Substitutions in an antibody Fv modelled against a DUF1491 family protein

The target is a DUF1491 family protein from Alphaproteobacteria: MNQIRSEFWVQALLRRAEVAGAMGGVVRKGDVDAGAVLVRVSRLDGTSNFYVPARDMDGHRIWIQPLGPEPVEDERLNTYCDRRLEDDPDIWVVEIEDRSGRHFLTEPVEA

The starting Fv, with heavy (H:) and light (L:) chains each numbered sequentially: VH: QVQLVQSGAEVKKPGASVKVSCKAFGYTFTSQGIHWVRQAPGQGLEWVGWINIRRGTTNYAQKFQGRVTMTRDTSISTAYMELSRLRSDDTAVYYCARSEEFLPVLDIWGQGTMVTVSS VL: DIQMTQSPSSVSASVGDRVTIACRASESNIYNPNWYQQRPGKAPQLLIYAASTLASGVPSRFSGSGSGTDFTLTINSLQPEDFATYYCQQEYNYHFTFGGGTKLEIK

Here is the predicted structure of the unmutated complex.
Amino acid sequence: MNQIRSEFWVQALLRRAEVAGAMGGVVRKGDVDAGAVLVRVSRLDGTSNFYVPARDMDGHRIWIQPLGPEPVEDERLNTYCDRRLEDDPDIWVVEIEDRSGRHFLTEPVEA
Amino acid sequence: QVQLVQSGAEVKKPGASVKVSCKAFGYTFTSQGIHWVRQAPGQGLEWVGWINIRRGTTNYAQKFQGRVTMTRDTSISTAYMELSRLRSDDTAVYYCARSEEFLPVLDIWGQGTMVTVSS
Amino acid sequence: DIQMTQSPSSVSASVGDRVTIACRASESNIYNPNWYQQRPGKAPQLLIYAASTLASGVPSRFSGSGSGTDFTLTINSLQPEDFATYYCQQEYNYHFTFGGGTKLEIK
Repeated sequence: MNQIRSEFWVQALLRRAEVAGAMGGVVRKGDVDAGAVLVRVSRLDGTSNFYVPARDMDGHRIWIQPLGPEPVEDERLNTYCDRRLEDDPDIWVVEIEDRSGRHFLTEPVEA
Repeated sequence: QVQLVQSGAEVKKPGASVKVSCKAFGYTFTSQGIHWVRQAPGQGLEWVGWINIRRGTTNYAQKFQGRVTMTRDTSISTAYMELSRLRSDDTAVYYCARSEEFLPVLDIWGQGTMVTVSS
Repeated sequence: DIQMTQSPSSVSASVGDRVTIACRASESNIYNPNWYQQRPGKAPQLLIYAASTLASGVPSRFSGSGSGTDFTLTINSLQPEDFATYYCQQEYNYHFTFGGGTKLEIK
């Protein structure tokens, strides 16, 4: 079920982060209605955790970590994001800054 | 339930073409790419190429450039691979597989289609 | 393209054994390899992605590790259903490359 516009979903995420004391912002704005949202969590040490949308076997929204579950160097993540934006300029890249790596996502993260 | 169902086995003569279909069920077909991978009898997996279903753009392994065409029909959630100028060493099981949208991994595979090329 | 070299090409082991399969990439990449299991007569199935994350439903006796160019798949406490061929796979510049496979035979 599609339901909320991507722009609103991003704003809600950033608001959740802000309420918890984590700064955040839009690194790359995508399609306001339907753009997929990629979420990076900067640990403020040159590394980030990184989450992308996926679906489980039952079709439910989940998050996966395409570069692994451990924090990755920001340069590697920047290369990933640049390549995806070349392929699909409609995607969003959102960054949350949190030293402990909190992502504030409401759907399960596949471990 | 997410699955990919492929067309049935084909027997072809050298020089002919074959077109294999791969119908998707249980997910939004346009959100994820379709790859084709073949396996000759007793051999390993060989990547043939992929199609971005949303955009219709393709990438083929160099070995197959000029002989393979990958297409899709989004109205029936079906991807196609056509291989032309067949030769005996094209005899293989041809699999379609779905890639994750944002991770280059093949999470769901079709059952395979045996293509036999013999004189 | 990145070449993927697997070793050994085959291994024979007993139920309960620990088996380790290696995969070496010809150069490092932003993506870590994925692993697939193929049982005889069946399509391959995703086992591990991004070097170390188990796919849904995969038993915990499977694990993956590695970084850079050297990666391993480990099966702890081998079971009869683990008789299969295992492939690593990498992506570079939209092209996929599979390793040559490792056939695991149960004694």

All structures and effects of substitutions described here are computed predictions, not measurements.

Q: What does Y to K at position L:94, in CDR-L3, do?

A: The modelled interaction gets stronger, and this design becomes the template for further substitutions. The tyrosine lies against target R83 and D87 and hydrogen bonds to D87, whereas the lysine forms a salt bridge with D87. Nearby, L:I30 gains contact with target R83 and L:E91 loses its salt bridge to it. A positive charge probably suits the aspartate better than a neutral ring does.

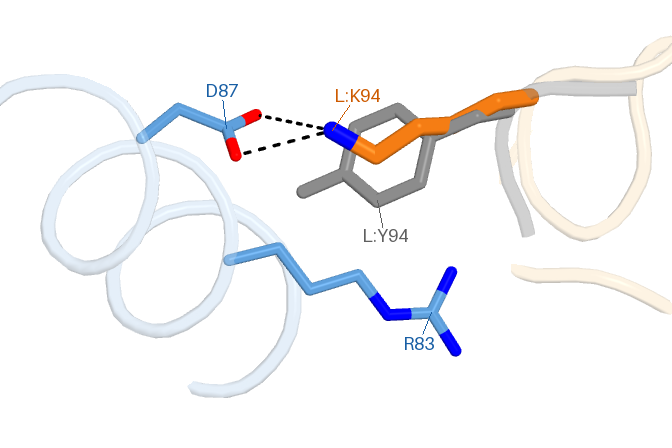
Y to K at position L:94 beside target R83 and D87, with the old side chain gray, the new one orange and target residues blue. These views use one predicted model apiece and draw its polar contacts as dashes; the text goes by what most predictions agree on, which may be fewer bonds.

Q: What about I to E at position L:30, with F to Y at position L:96?

A: The pair is expected to hurt, so the template stays. In CDR-L1, L:E30 keeps the backbone hydrogen bond to target R76 and adds a salt bridge to R83, but gives up the isoleucine's packing against R76 and T79. Neither ring at L:96 makes steady target contact. Either substitution could be responsible.

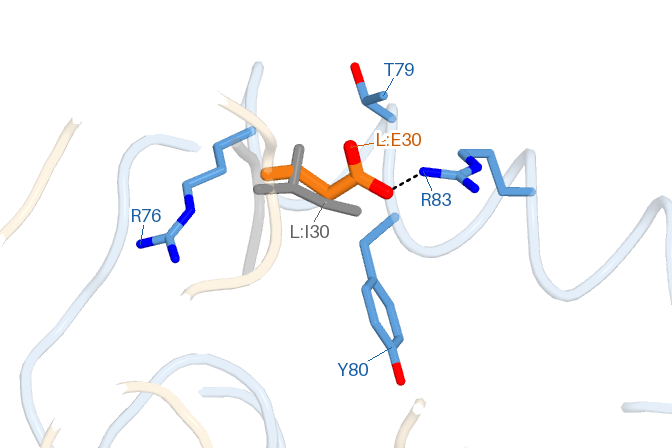
I to E at position L:30, with target R76, T79, Y80 and R83.

Q: How does a design fare with Q to S at position H:32 and E to Q at position H:100?

A: Predicted binding improves, and both substitutions enter the template. In CDR-H3, H:E100 only grazes the target, while H:Q100 rests against target A54 and hydrogen bonds to the backbone of target R55. H:R98 also gains hydrogen bonds to the target backbone at R55 and D56. An amide can donate a hydrogen bond where a carboxylate cannot, which may explain the gain, though an indirect effect of H:32, which has no steady target contact, remains possible.

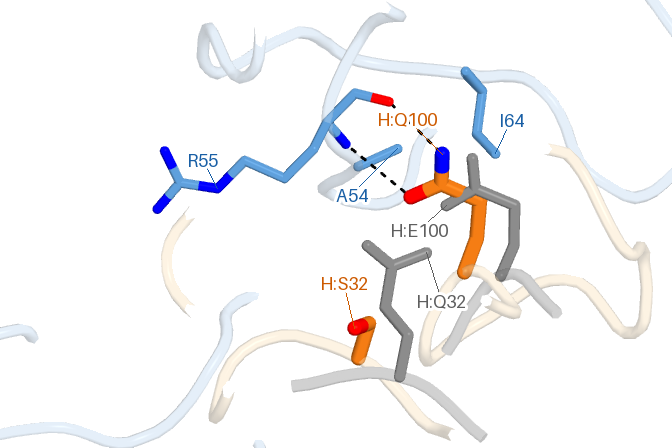
E to Q at position H:100 and Q to S at position H:32, with target A54, R55 and I64.

Q: What follows from R to K at position H:54, in CDR-H2?

A: The modelled interaction is about the same, and the template keeps its arginine. The lysine scarcely reaches target D88, with which the arginine forms a salt bridge. That bridge therefore seems dispensable, at least while the position stays positive.

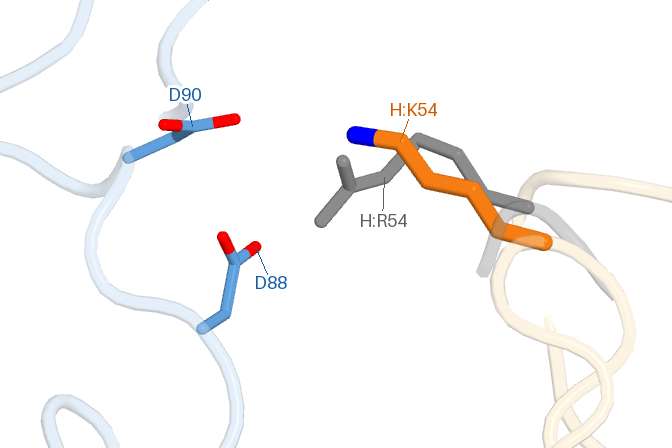
R to K at position H:54, with target D88 and D90.

Q: And R to Y at position H:54, with T to R at position L:53?

A: The modelled interaction gets much weaker, and the design is set aside. H:Y54 has no lasting target contact, while L:R53 in CDR-L2 settles against target P69, which the threonine only brushes. H:R98 loses its hydrogen bonds to the target backbone. Since lysine at H:54 is tolerated, the missing bridge to target D88 is an unlikely sole cause; the lost charge or the new arginine may matter more.

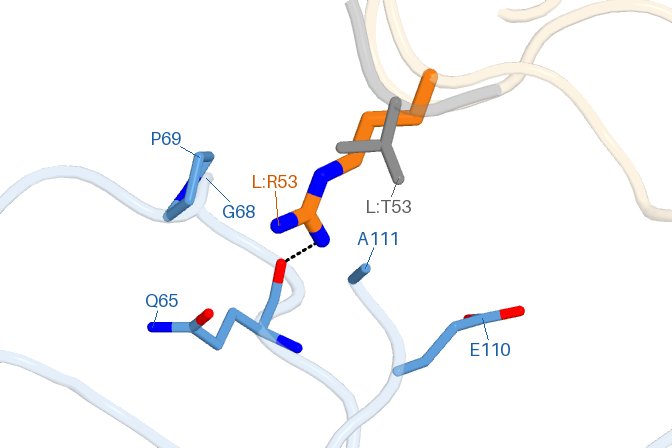
T to R at position L:53, with target Q65, G68, P69, E110 and A111.

Q: What happens with F to V at position H:102 and A to Y at position L:50?

A: This is expected to hurt badly, and neither is kept. In the template, H:F102 fills a largely hydrophobic pocket formed by target A36, L38, V52, P53, R84 and I91, and L:A50 just reaches target P66 and G68. The new complex cannot be placed reliably, so its contacts are unknown. Valine may underfill the pocket, or tyrosine may crowd the target loop.

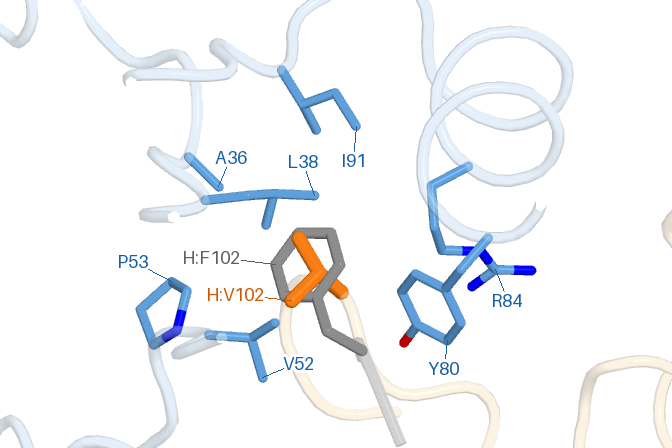
F to V at position H:102, with target A36, L38, V52, P53, Y80, R84 and I91.

Q: What is the effect of E to Y at position H:101 with E to D at position L:91?

A: Predicted binding weakens, leaving the template unchanged. H:Y101 replaces a like-charge approach to target D88 with a hydrogen bond and adds a backbone hydrogen bond to target R84, both seemingly favorable. However, L:Y31 loses its bond to R84, and H:R98 its bond to target D56. Neither acid at L:91 steadily touches the target, and the contacts leave the cause unclear.

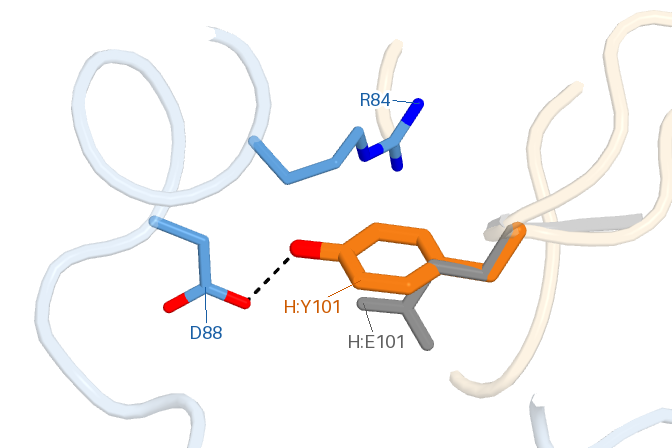
E to Y at position H:101, with target R84 and D88.

Q: What about Q to E at position H:100, with E to Q at position L:91?

A: The modelled interaction gets far weaker, so the template stands. H:E100 still meets target A54 but loses the hydrogen bond to the backbone of target R55, and L:91 remains without steady contact. This fits a preference for glutamine at H:100, although neither comparison changes that position alone.

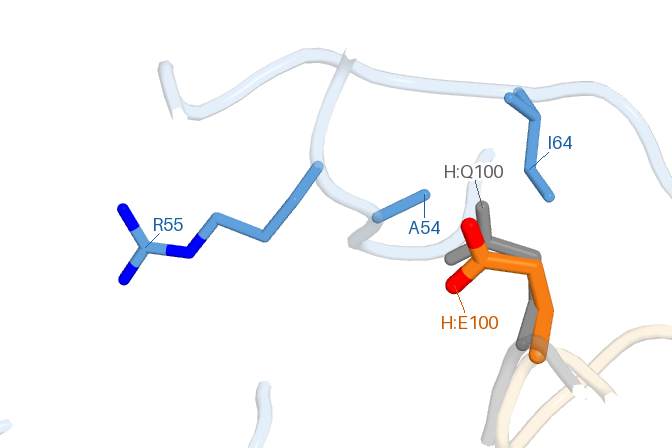
Q to E at position H:100, with target A54, R55 and I64.

Q: How do F to Y at position H:102 and I to F at position L:30 fare?

A: They are expected to hurt greatly and are dropped. H:Y102 keeps the pocket contacts and adds a hydrogen bond to target D88, while L:F30 keeps the isoleucine's contacts and also reaches target L67. The contacts do not explain the loss, though burying a hydroxyl or fitting a bulkier side chain could carry a cost.

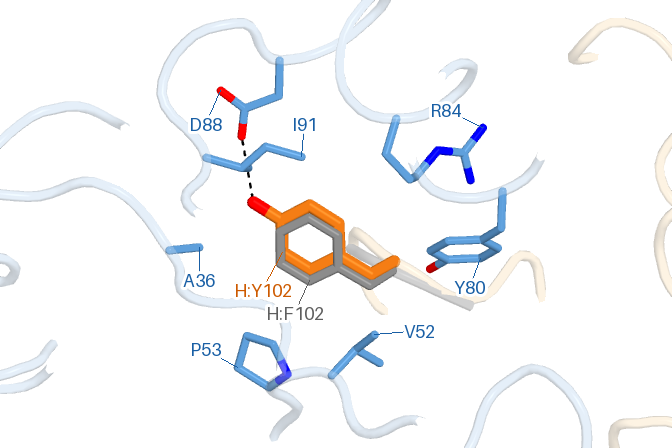
F to Y at position H:102, with target A36, V52, P53, Y80, R84, D88 and I91.

Q: What comes of I to V at position H:108 with I to N at position L:30?

A: Predicted binding falls sharply, and the template keeps both isoleucines. H:V108 still lies against target M57. L:N30 retains the backbone bond to target R76 and contact with T79, but no longer packs against R76, Y80 or R83. Poorer coverage of this helix by a small polar residue is a plausible cause.

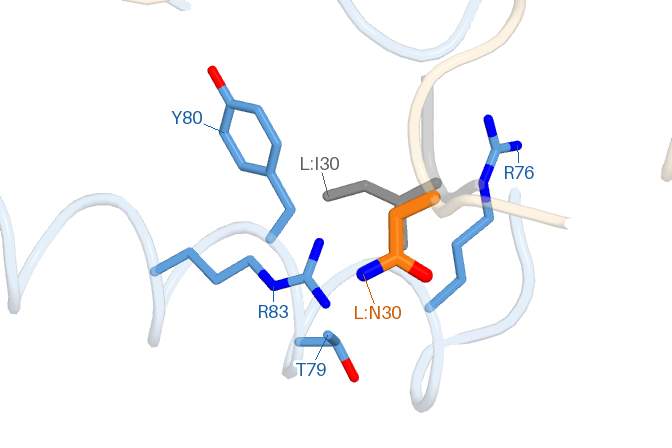
I to N at position L:30, with target R76, T79, Y80 and R83.

Q: What does Y to N at position L:49, in the framework, do?

A: The modelled interaction gets much weaker, so the tyrosine stays. It rests against target E110 and hydrogen bonds to it, whereas asparagine, probably too short, makes no steady contact. H:V2 and H:R98 also lose target contacts, suggesting that this framework residue helps seat the whole Fv.

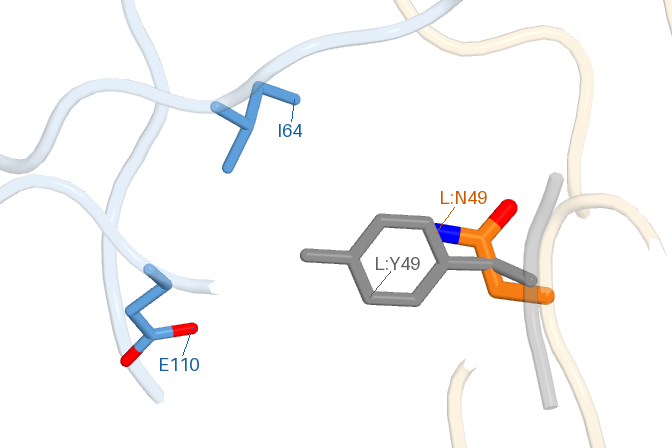
Y to N at position L:49, with target I64 and E110.

Q: What happens with V to F at position H:105 and I to E at position L:30?

A: The pair is expected to help and becomes the new template. L:E30 again forms a salt bridge with target R83, this time keeping contact with T79. H:F105, like the valine, has no steady target contact, yet H:L103 now meets target V52, L:Y49 meets I64, and L:E91 pairs with R84, while H:R98 loses its backbone partners. The same L:30 substitution appears in an earlier design predicted to be weaker, so its companion seems to matter, perhaps through H:F105 reshaping CDR-H3.

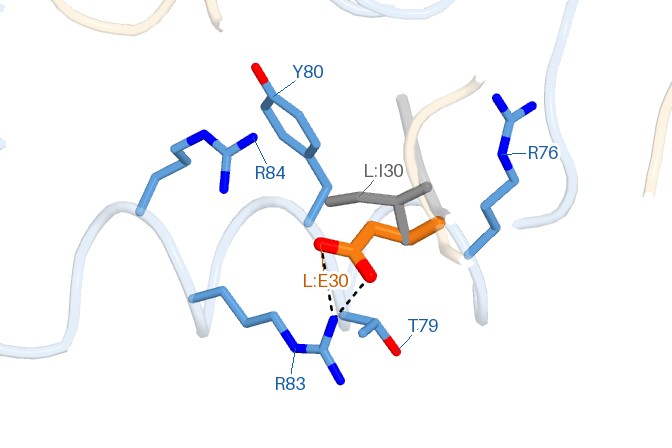
I to E at position L:30, with target R76, T79, Y80, R83 and R84.

Q: And F to M at position H:102, with Y to N at position L:49?

A: A large loss of binding is predicted, and neither is adopted. Methionine occupies the same pocket as phenylalanine, but L:N49 loses the hydrogen bond to target E110 and only skims I64. Because the asparagine is costly on its own, this design says little about methionine.

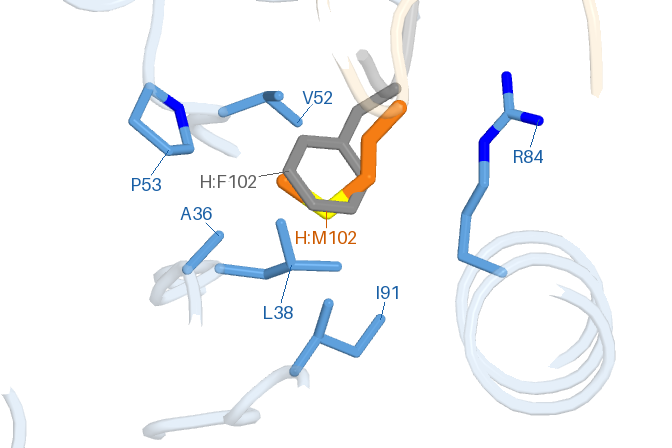
F to M at position H:102, with target A36, L38, V52, P53, R84 and I91.

Q: What follows from N to T at position L:29 with H to I at position L:95?

A: The modelled interaction gets stronger, and the template takes both. L:T29 gives up the asparagine's hydrogen bond to target R83, and L:95 has no steady target contact before or after. Instead, L:Y92 now hydrogen bonds to R83, and H:R55 forms a salt bridge with target D87. The benefit appears indirect, possibly from shifted loops, and cannot be assigned to either substitution.

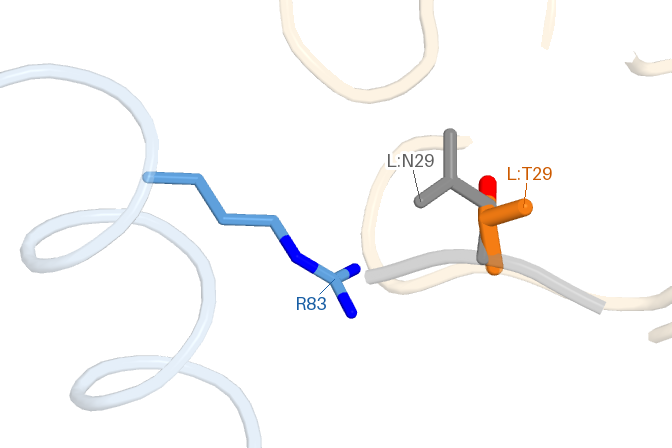
N to T at position L:29, with target R83.

Q: How does a design fare with R to N at position H:55 and E to M at position H:101?

A: It is expected to hurt, and the template is retained. H:N55 loses the arginine's salt bridge to target D87 and its packing against D88, although L:K94 takes up a bridge to D87. H:M101 removes the like charge near D88 but hardly engages the target, and H:R54 loses a bridge to target D90. Reduced pairing with this acidic loop may outweigh any relief of repulsion.

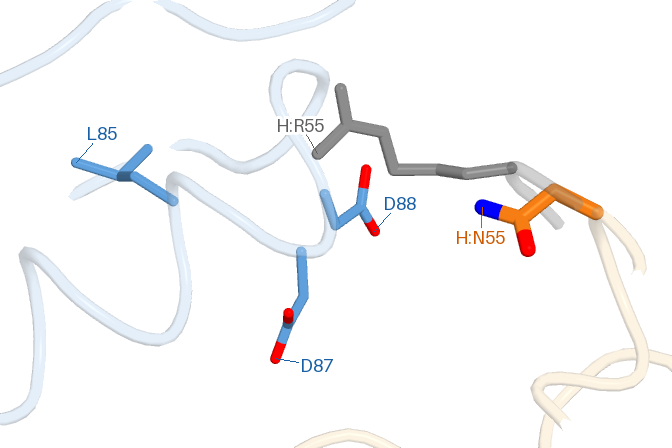
R to N at position H:55, with target L85, D87 and D88.

Q: Which design comes out best?

A: It is the template carrying H:S32, H:Q100, H:F105, L:T29, L:E30, L:K94 and L:I95. Its interface is predicted with confidence, and its modelled interaction is far stronger than the starting Fv's.

Its sequence is: VH: QVQLVQSGAEVKKPGASVKVSCKAFGYTFTSSGIHWVRQAPGQGLEWVGWINIRRGTTNYAQKFQGRVTMTRDTSISTAYMELSRLRSDDTAVYYCARSQEFLPFLDIWGQGTMVTVSS VL: DIQMTQSPSSVSASVGDRVTIACRASESTEYNPNWYQQRPGKAPQLLIYAASTLASGVPSRFSGSGSGTDFTLTINSLQPEDFATYYCQQEYNKIFTFGGGTKLEIK

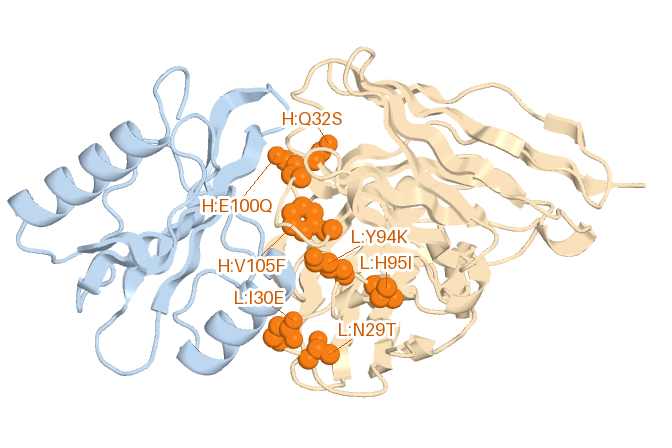
The whole final complex, with the target pale blue, the binder pale orange and side chains that differ from the start as orange spheres.

Q: What does this target want from a binder?

A: The predictions favor a hydrophobic CDR-H3, with phenylalanine at H:102 in the pocket around target A36, L38, V52 and I91, H:L103 against V52, I64 and P66, and H:I108 against M57. They also favor an amide at H:100 for the backbone of target R55 and, most clearly, a tyrosine at L:49 reaching target E110.

Around this core, they favor complementary charges. Acidic L:E30 and L:E91 face R83 and R84 on the target helix, supported by L:Y31 and L:Y92, while basic H:R54, H:R55 and L:K94 face the acidic target loop from E86 to D90, with the lysine ending up beside E86.

The predictions argue against asparagine at L:49. Less certainly, because the evidence comes from paired substitutions, they disfavor valine or tyrosine at H:102, asparagine or phenylalanine at L:30, glutamate at H:100, and neutral residues at H:54 or H:55. Neither design that replaces H:E101 improves the prediction, despite that residue's closeness to target D88.